User: The target is a nucleotidyltransferase domain-containing protein from Thermodesulfobacteriota, possibly just one domain of it: MVSFEEVRRRLSPVWEAFPEVKFAYLFGSQASGQAGPLSDIDLAVYLEPYSHRRFLELYAACLRALKRDKMDLVVLNRAENLILLENIIREGKLLLERDRGARFEFEVETLHLALDFREMRRRILGR

The starting binder is a nanobody: QVQLVESGGGLVQAGGSLRLSCAASGRTDGIYINGWFRQAPGKEREIVGAIHTYLPREYYADSVRGRVTISRDYAQNTVYLQMNSLKPEDTAVYYCAARIPSRFGSTPSPEKQDYWGQGTQVTVSS

Computed backbone of the complex, before any changes:
């Protein structure tokens, strides 16, 4: 099991090499404290600007820094799963914050959209 | 239609404190983000800070962070800006603003606001 503080420490050099990461969270089982020794690491990043090549480079850099063979890397400003995004915002742990205004905007807009989506889904699927 | 009315501005000595109020009236349904902005003479309007009505989320500009706090009184439908350790460079017209959440955005900015108050002058003397 890798602690939040160790993840934050290992990723610090990655953030220096990738200034387009405006903020980032650790989420999933590692963030909740329910991770076992073999649990995957779940990271979420806000990339501005976004480049697929830079995303792949970031993914590889994170794997090397974390000494892992695989992980999940969610790009917050490109993901479409509002329920996942809401869970990241509410339950995740903040690893990096370069742009407090952008994080505020993302979080409040995403949480509002997630509420609207759940209300719409409830109406379509019944009570 | 929402109307916002600021009050509490005035003249204060450097190092002093001031609390601004923003009373909202009219139909406030769907307004979940309140902000304070300021405009000094010859400068563009800039954000001071913003809060969400229900989520524990807030933002303060670097120039004021640690010296200001935004709070809300739900019963009176009023948003406050508490300013402490005031400096002459805080002299400006302060505007209350409100908006309906947008689908996308990157930074709190004047262009995103749906409603503005008339402004209240704050003058900080040396």

Where do they meet?

Advisor: The nanobody sits against a helical surface of the target, where nonpolar F104, V108 and L111 lie among R100, E105, E107, E109 and H112. Numbering is sequential along each chain, without an antibody scheme. Every structure and outcome here is computed, and none is measured. Each candidate is compared with the template, the best design so far.

User: Should P108→L in the binder's CDR3 be avoided?

Advisor: No, it boosts predicted binding. Leucine keeps proline's packing on target G101, F104 and E105 and adds a backbone hydrogen bond to E105, plausibly because it has the amide hydrogen proline lacks. The pose also shifts, giving binder H52 more contact and costing binder R99 its salt bridge to E105, so the cause may be distributed. L108 enters the template.

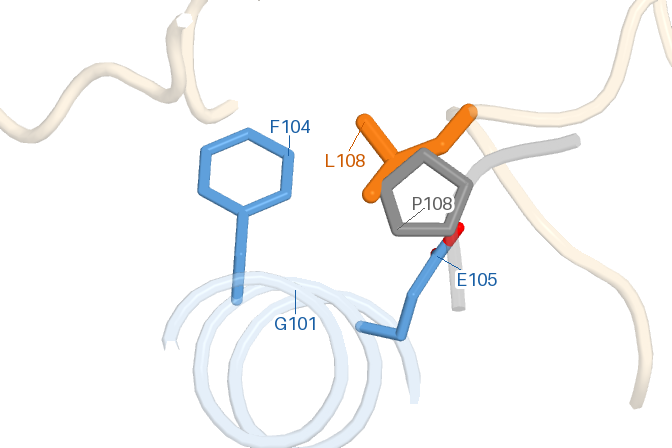
P108→L beside target G101, F104 and E105, with the old side chain gray, the new one orange and target residues blue. In every panel, a dashed line is a polar contact in that particular model; only those that persist from model to model count as bonds in the text.

User: What's the likely effect of E58→W in CDR2?

Advisor: Likely no real change in binding. Glutamate only grazes target F104, and tryptophan does the same, so the large ring apparently finds nothing more to cover. The template keeps E58.

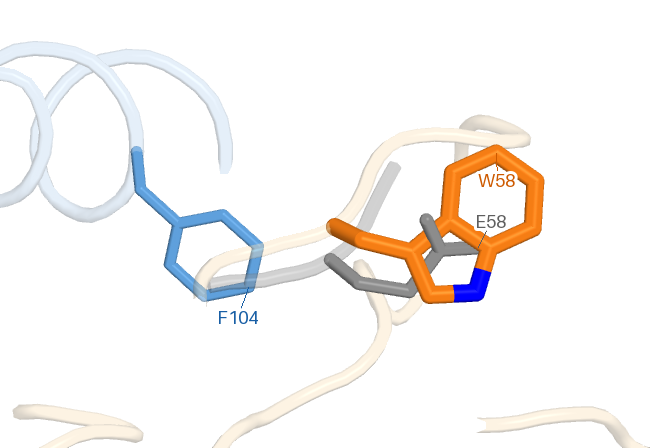
E58→W with target F104.

User: What do R57→I in CDR2 and G105→Q in CDR3 do to binding together?

Advisor: They weaken predicted binding. Isoleucine packs on target F104 and E107 and removes a positive charge near target R103, but gives up arginine's salt bridge to E107. Glycine brushes target E105 and E109, whereas glutamine makes no lasting contact. The pose moves, and binder H52 loses contacts. Neither replacement can be blamed alone, and neither is kept.

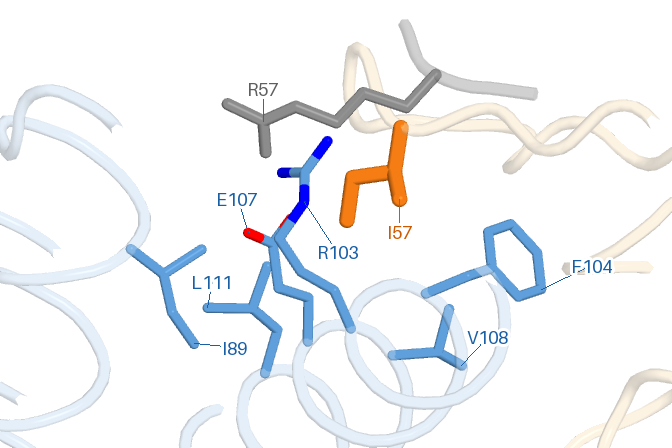
R57→I with target I89, R103, F104, E107, V108 and L111.

User: Say what Y59→N in CDR2 does to the interaction with the target.

Advisor: It loosens the predicted interaction greatly, and no reliable pose emerges. Tyrosine lies against target R100, G101 and F104, a surface that small, polar asparagine probably cannot cover. Y59 stays.

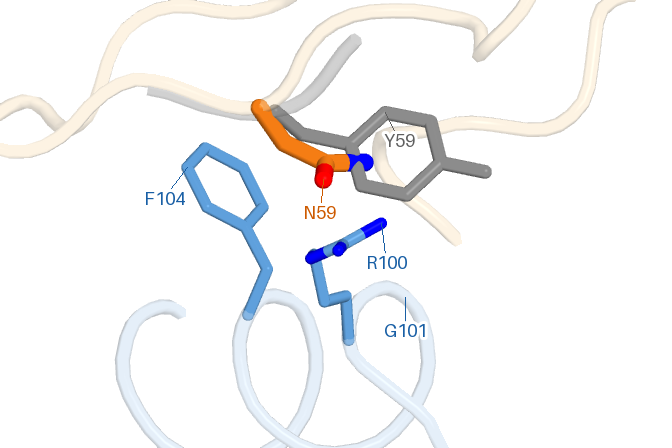
Y59→N with target R100, G101 and F104.

User: Should H52→Y in CDR2 be avoided?

Advisor: No, it boosts predicted binding by a large margin. Histidine packs on target F104, E107 and V108 and hydrogen-bonds to the V108 backbone. Tyrosine keeps the F104 and V108 packing, reaches L111 and H112, and hydrogen-bonds to both the backbone and side chain of H112. Its longer, hydroxyl-tipped ring seems suited to a nonpolar patch with a polar edge. Although binder Y54 loses its contacts with L111 and H112, Y52 joins the template.

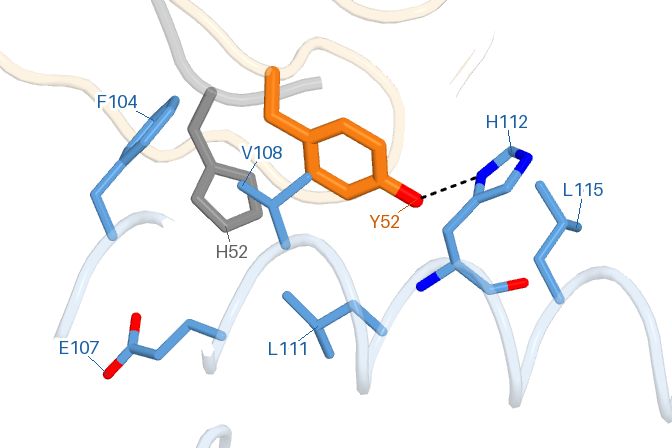
H52→Y with target F104, E107, V108, L111, H112 and L115.

User: What's the likely effect of Y59→M in CDR2 with S106→N in CDR3?

Advisor: Likely a loss in binding. Methionine still touches target R100 and F104 but misses G101. Serine's hydrogen bond to target E105 becomes a backbone bond with asparagine. Binder Y60 and T107 also lose hydrogen bonds, to target R100 and E105 respectively. A flexible chain may be a poor substitute for tyrosine's flat ring, but the two effects aren't separated. The template is unchanged.

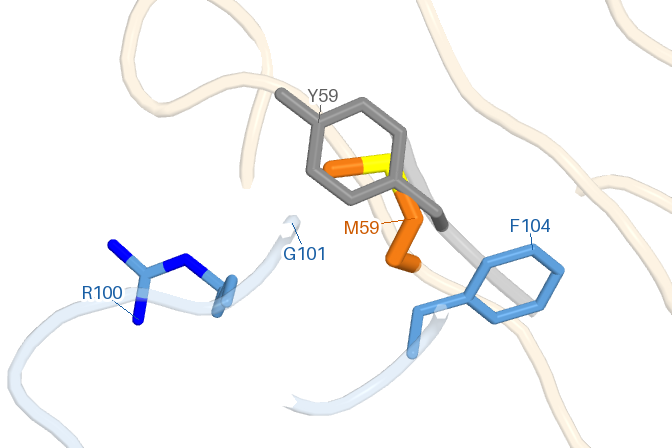
Y59→M with target R100, G101 and F104.

User: What do A50→P in CDR2 and R103→M in CDR3 do to binding?

Advisor: They sharply weaken predicted binding, leaving the nanobody without a dependable placement. In the template, alanine rests on target F104, while binder R103 hardly reaches target E109. Proline could distort the backbone, and methionine removes a positive charge near an acidic patch, so either might contribute. Both are dropped.

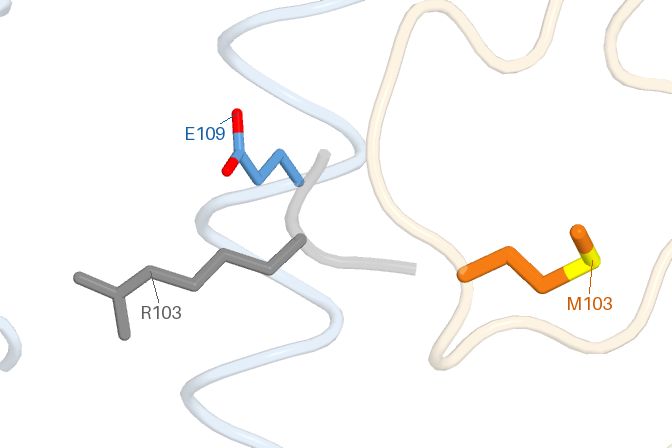
R103→M laid onto the template's pose, with target E109.

User: Say what A50→K alone does to the interaction.

Advisor: It loosens the modelled interaction severely, again with no trustworthy pose. Alanine's methyl group sits against target F104, where there is probably little room for a long side chain and little to compensate a charge. The template retains A50.

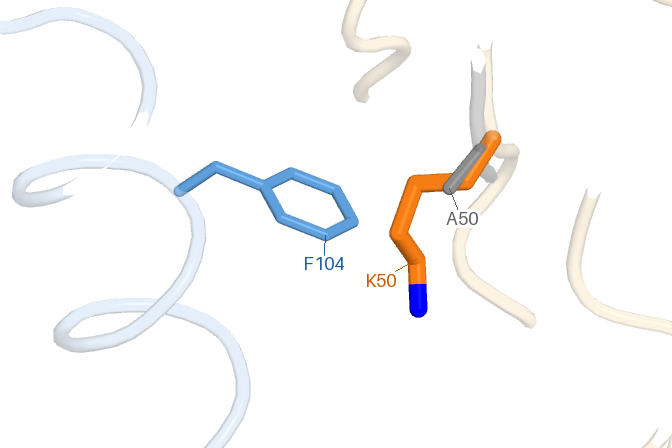
A50→K laid onto the template's pose, with target F104.

User: Should L55→F in CDR2 with S106→G in CDR3 be avoided?

Advisor: No, the pair improves predicted binding. Phenylalanine packs on target R90 and L111, as leucine does, perhaps with a broader face. Glycine exchanges serine's hydrogen bond to target E105 for a backbone one and may let the loop settle differently. Binder Y54 regains target H112, while binder T107 and L108 each lose a hydrogen bond to E105. The credit can't be divided, and both replacements go into the template.

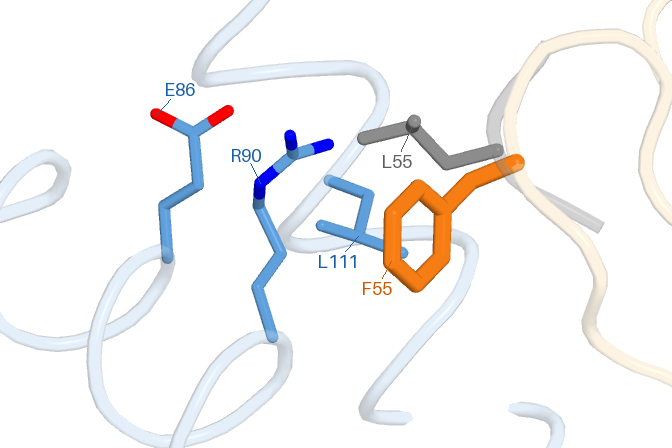
L55→F with target E86, R90 and L111.

User: What's the likely effect of R57→L in CDR2?

Advisor: Likely about the same binding. Arginine's salt bridge to target E107 and hydrogen bond to the I89 backbone disappear, but so does its closeness to positively charged target R103. Leucine keeps the packing on target F104 and E107 and adds V108 and L111. Nonpolar contact seems to compensate, so the salt bridge looks dispensable here. The template keeps R57.

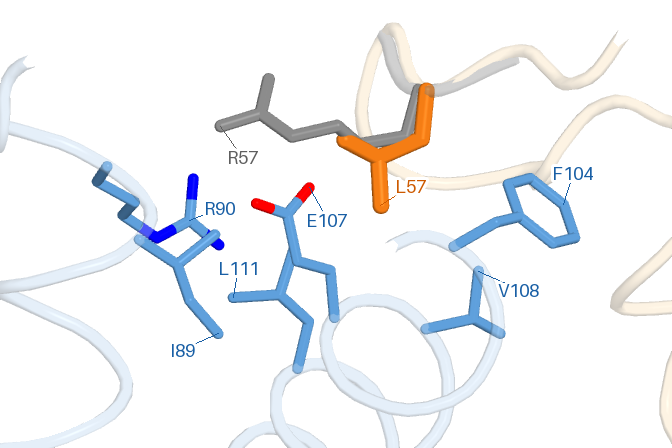
R57→L with target I89, R90, F104, E107, V108 and L111.

User: What do F55→Y in CDR2 and T107→F in CDR3 do to binding?

Advisor: Nothing notable; predicted binding holds steady. Tyrosine covers target R90 and L111 just as phenylalanine does. At binder position 107, phenylalanine preserves the packing on target F104 and E105 and the backbone bond to E105, trading threonine's hydrogen bond to E109 for contact with V108. Gains and losses may cancel. Neither replacement is carried forward.

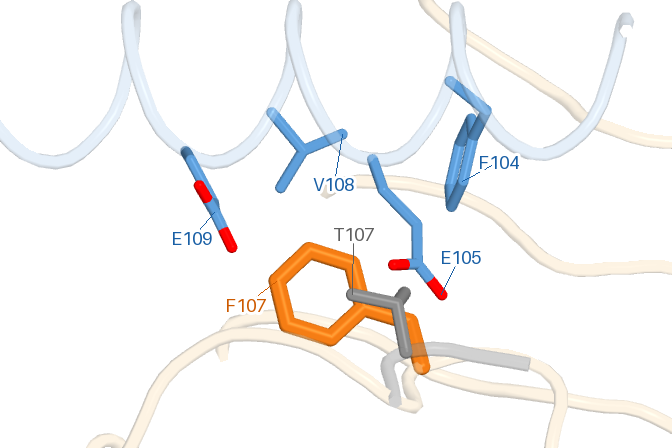
T107→F with target F104, E105, V108 and E109.

User: Say what E58→D in CDR2 does to the interaction.

Advisor: It loosens the predicted interaction. Both acids only skim target F104, so direct contacts don't explain it, especially as tryptophan is tolerated here in an earlier template. Binder Y52 and Y54 both lose packing on target H112, which suggests an indirect effect on the loop. E58 remains.

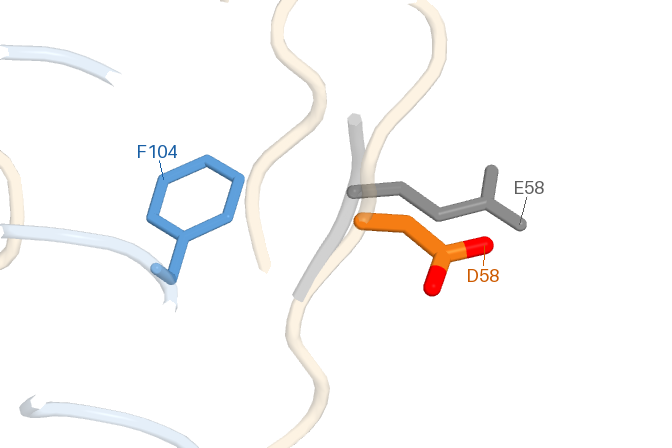
E58→D with target F104.

User: Should G105→F in CDR3 be avoided?

Advisor: Yes, predicted binding drops. In the current template, glycine's backbone hydrogen-bonds to target E109, whereas phenylalanine only packs against it. Binder G106 also loses its backbone bond to target E105, though binder L108 gains one. A side chain here may keep the loop from presenting its backbone to these glutamates. G105 is retained.

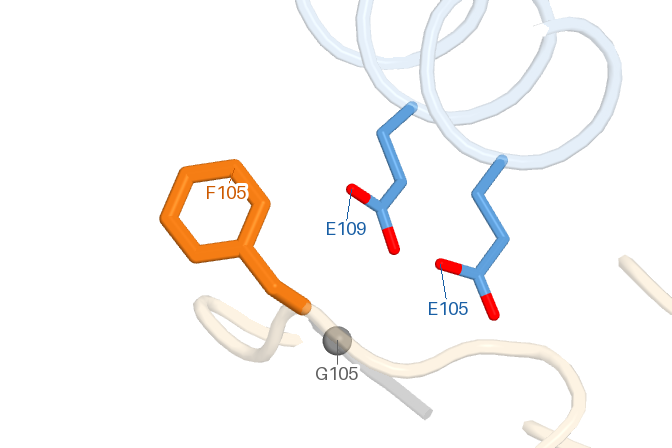
G105→F with target E105 and E109.

User: What's the likely effect of L108→K in CDR3?

Advisor: Likely a large loss in binding, with no convincing pose. Leucine covers target G101 and F104. Proline also packs there in the starting design, so the spot seems to suit nonpolar side chains and to resist a charge, even with target E105 nearby. L108 stays.

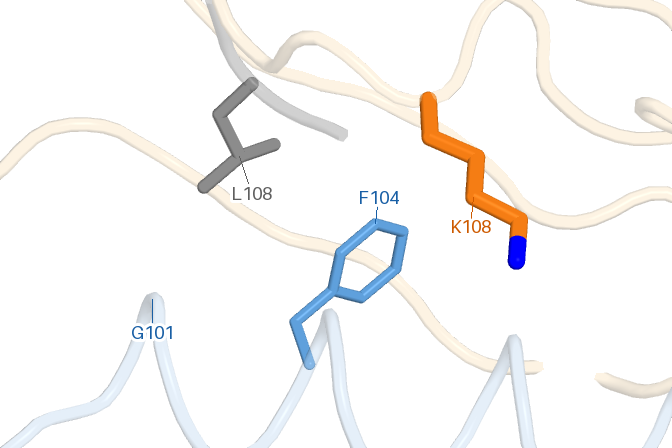
L108→K laid onto the template's pose, with target G101 and F104.

User: What does T107→H in CDR3 do to binding?

Advisor: It weakens predicted binding greatly. Histidine keeps threonine's packing on target F104 and E105 and the backbone bond to E105, but its other hydrogen bond goes to E105 instead of E109. Binder Y32, I33 and Y52 lose packing on target H112, V108 and L111, respectively. The neutral candidate carrying F107 also has a ring and lacks the E109 bond, so those wider losses may matter more. The template keeps T107.

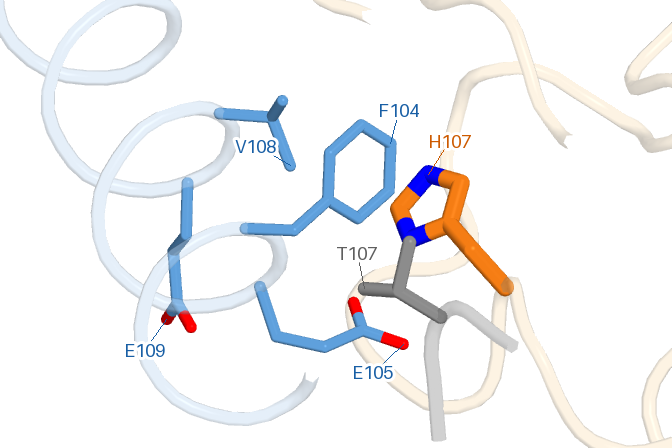
T107→H with target F104, E105, V108 and E109.

User: Say what E58→D in CDR2 with G105→V in CDR3 does to the interaction.

Advisor: The pair loosens the predicted interaction. Aspartate, like glutamate, scarcely meets target F104. Valine lacks glycine's backbone bond to target E109, and binder G106 again loses its bond to target E105. That echoes G105→F, but E58→D is unfavorable by itself, so valine's share is unknown. Neither is adopted.

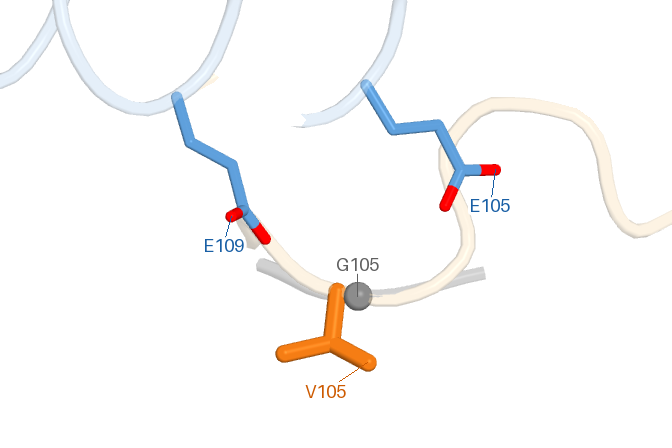
G105→V with target E105 and E109.

User: Which design is best overall?

Advisor: The one carrying P108→L, H52→Y, L55→F and S106→G. Its predicted binding is far better than the starting design's, though confidence in the modelled interface is only moderate.

Its sequence is: QVQLVESGGGLVQAGGSLRLSCAASGRTDGIYINGWFRQAPGKEREIVGAIYTYFPREYYADSVRGRVTISRDYAQNTVYLQMNSLKPEDTAVYYCAARIPSRFGGTLSPEKQDYWGQGTQVTVSS

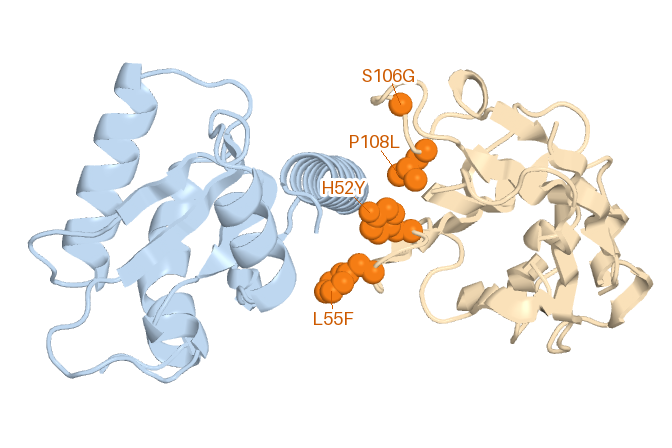
The final complex, with the target pale blue, the binder pale orange and side chains that differ from the start as orange spheres.

User: What does this target want from a binder?

Advisor: The predictions favor nonpolar cover for target G101 and F104, supplied by a small residue at binder position 50, tyrosine at 59 and leucine at 108. Tyrosine at binder 52 gives the clearest gain, spanning target V108 and L111 and hydrogen-bonding to H112. An aromatic ring at binder 55 suits target R90 and L111, while 57 accepts arginine or leucine.

For target E105 and E109, they favor backbone hydrogen bonds from binder G105, G106 and T107, although the benefit of G106 is seen only together with F55.

They disfavor lysine at binder 50 or 108, asparagine at 59, aspartate at 58, histidine at 107 and phenylalanine at 105. No candidate that replaces binder G105 or Y59 matches its template, so both look worth preserving.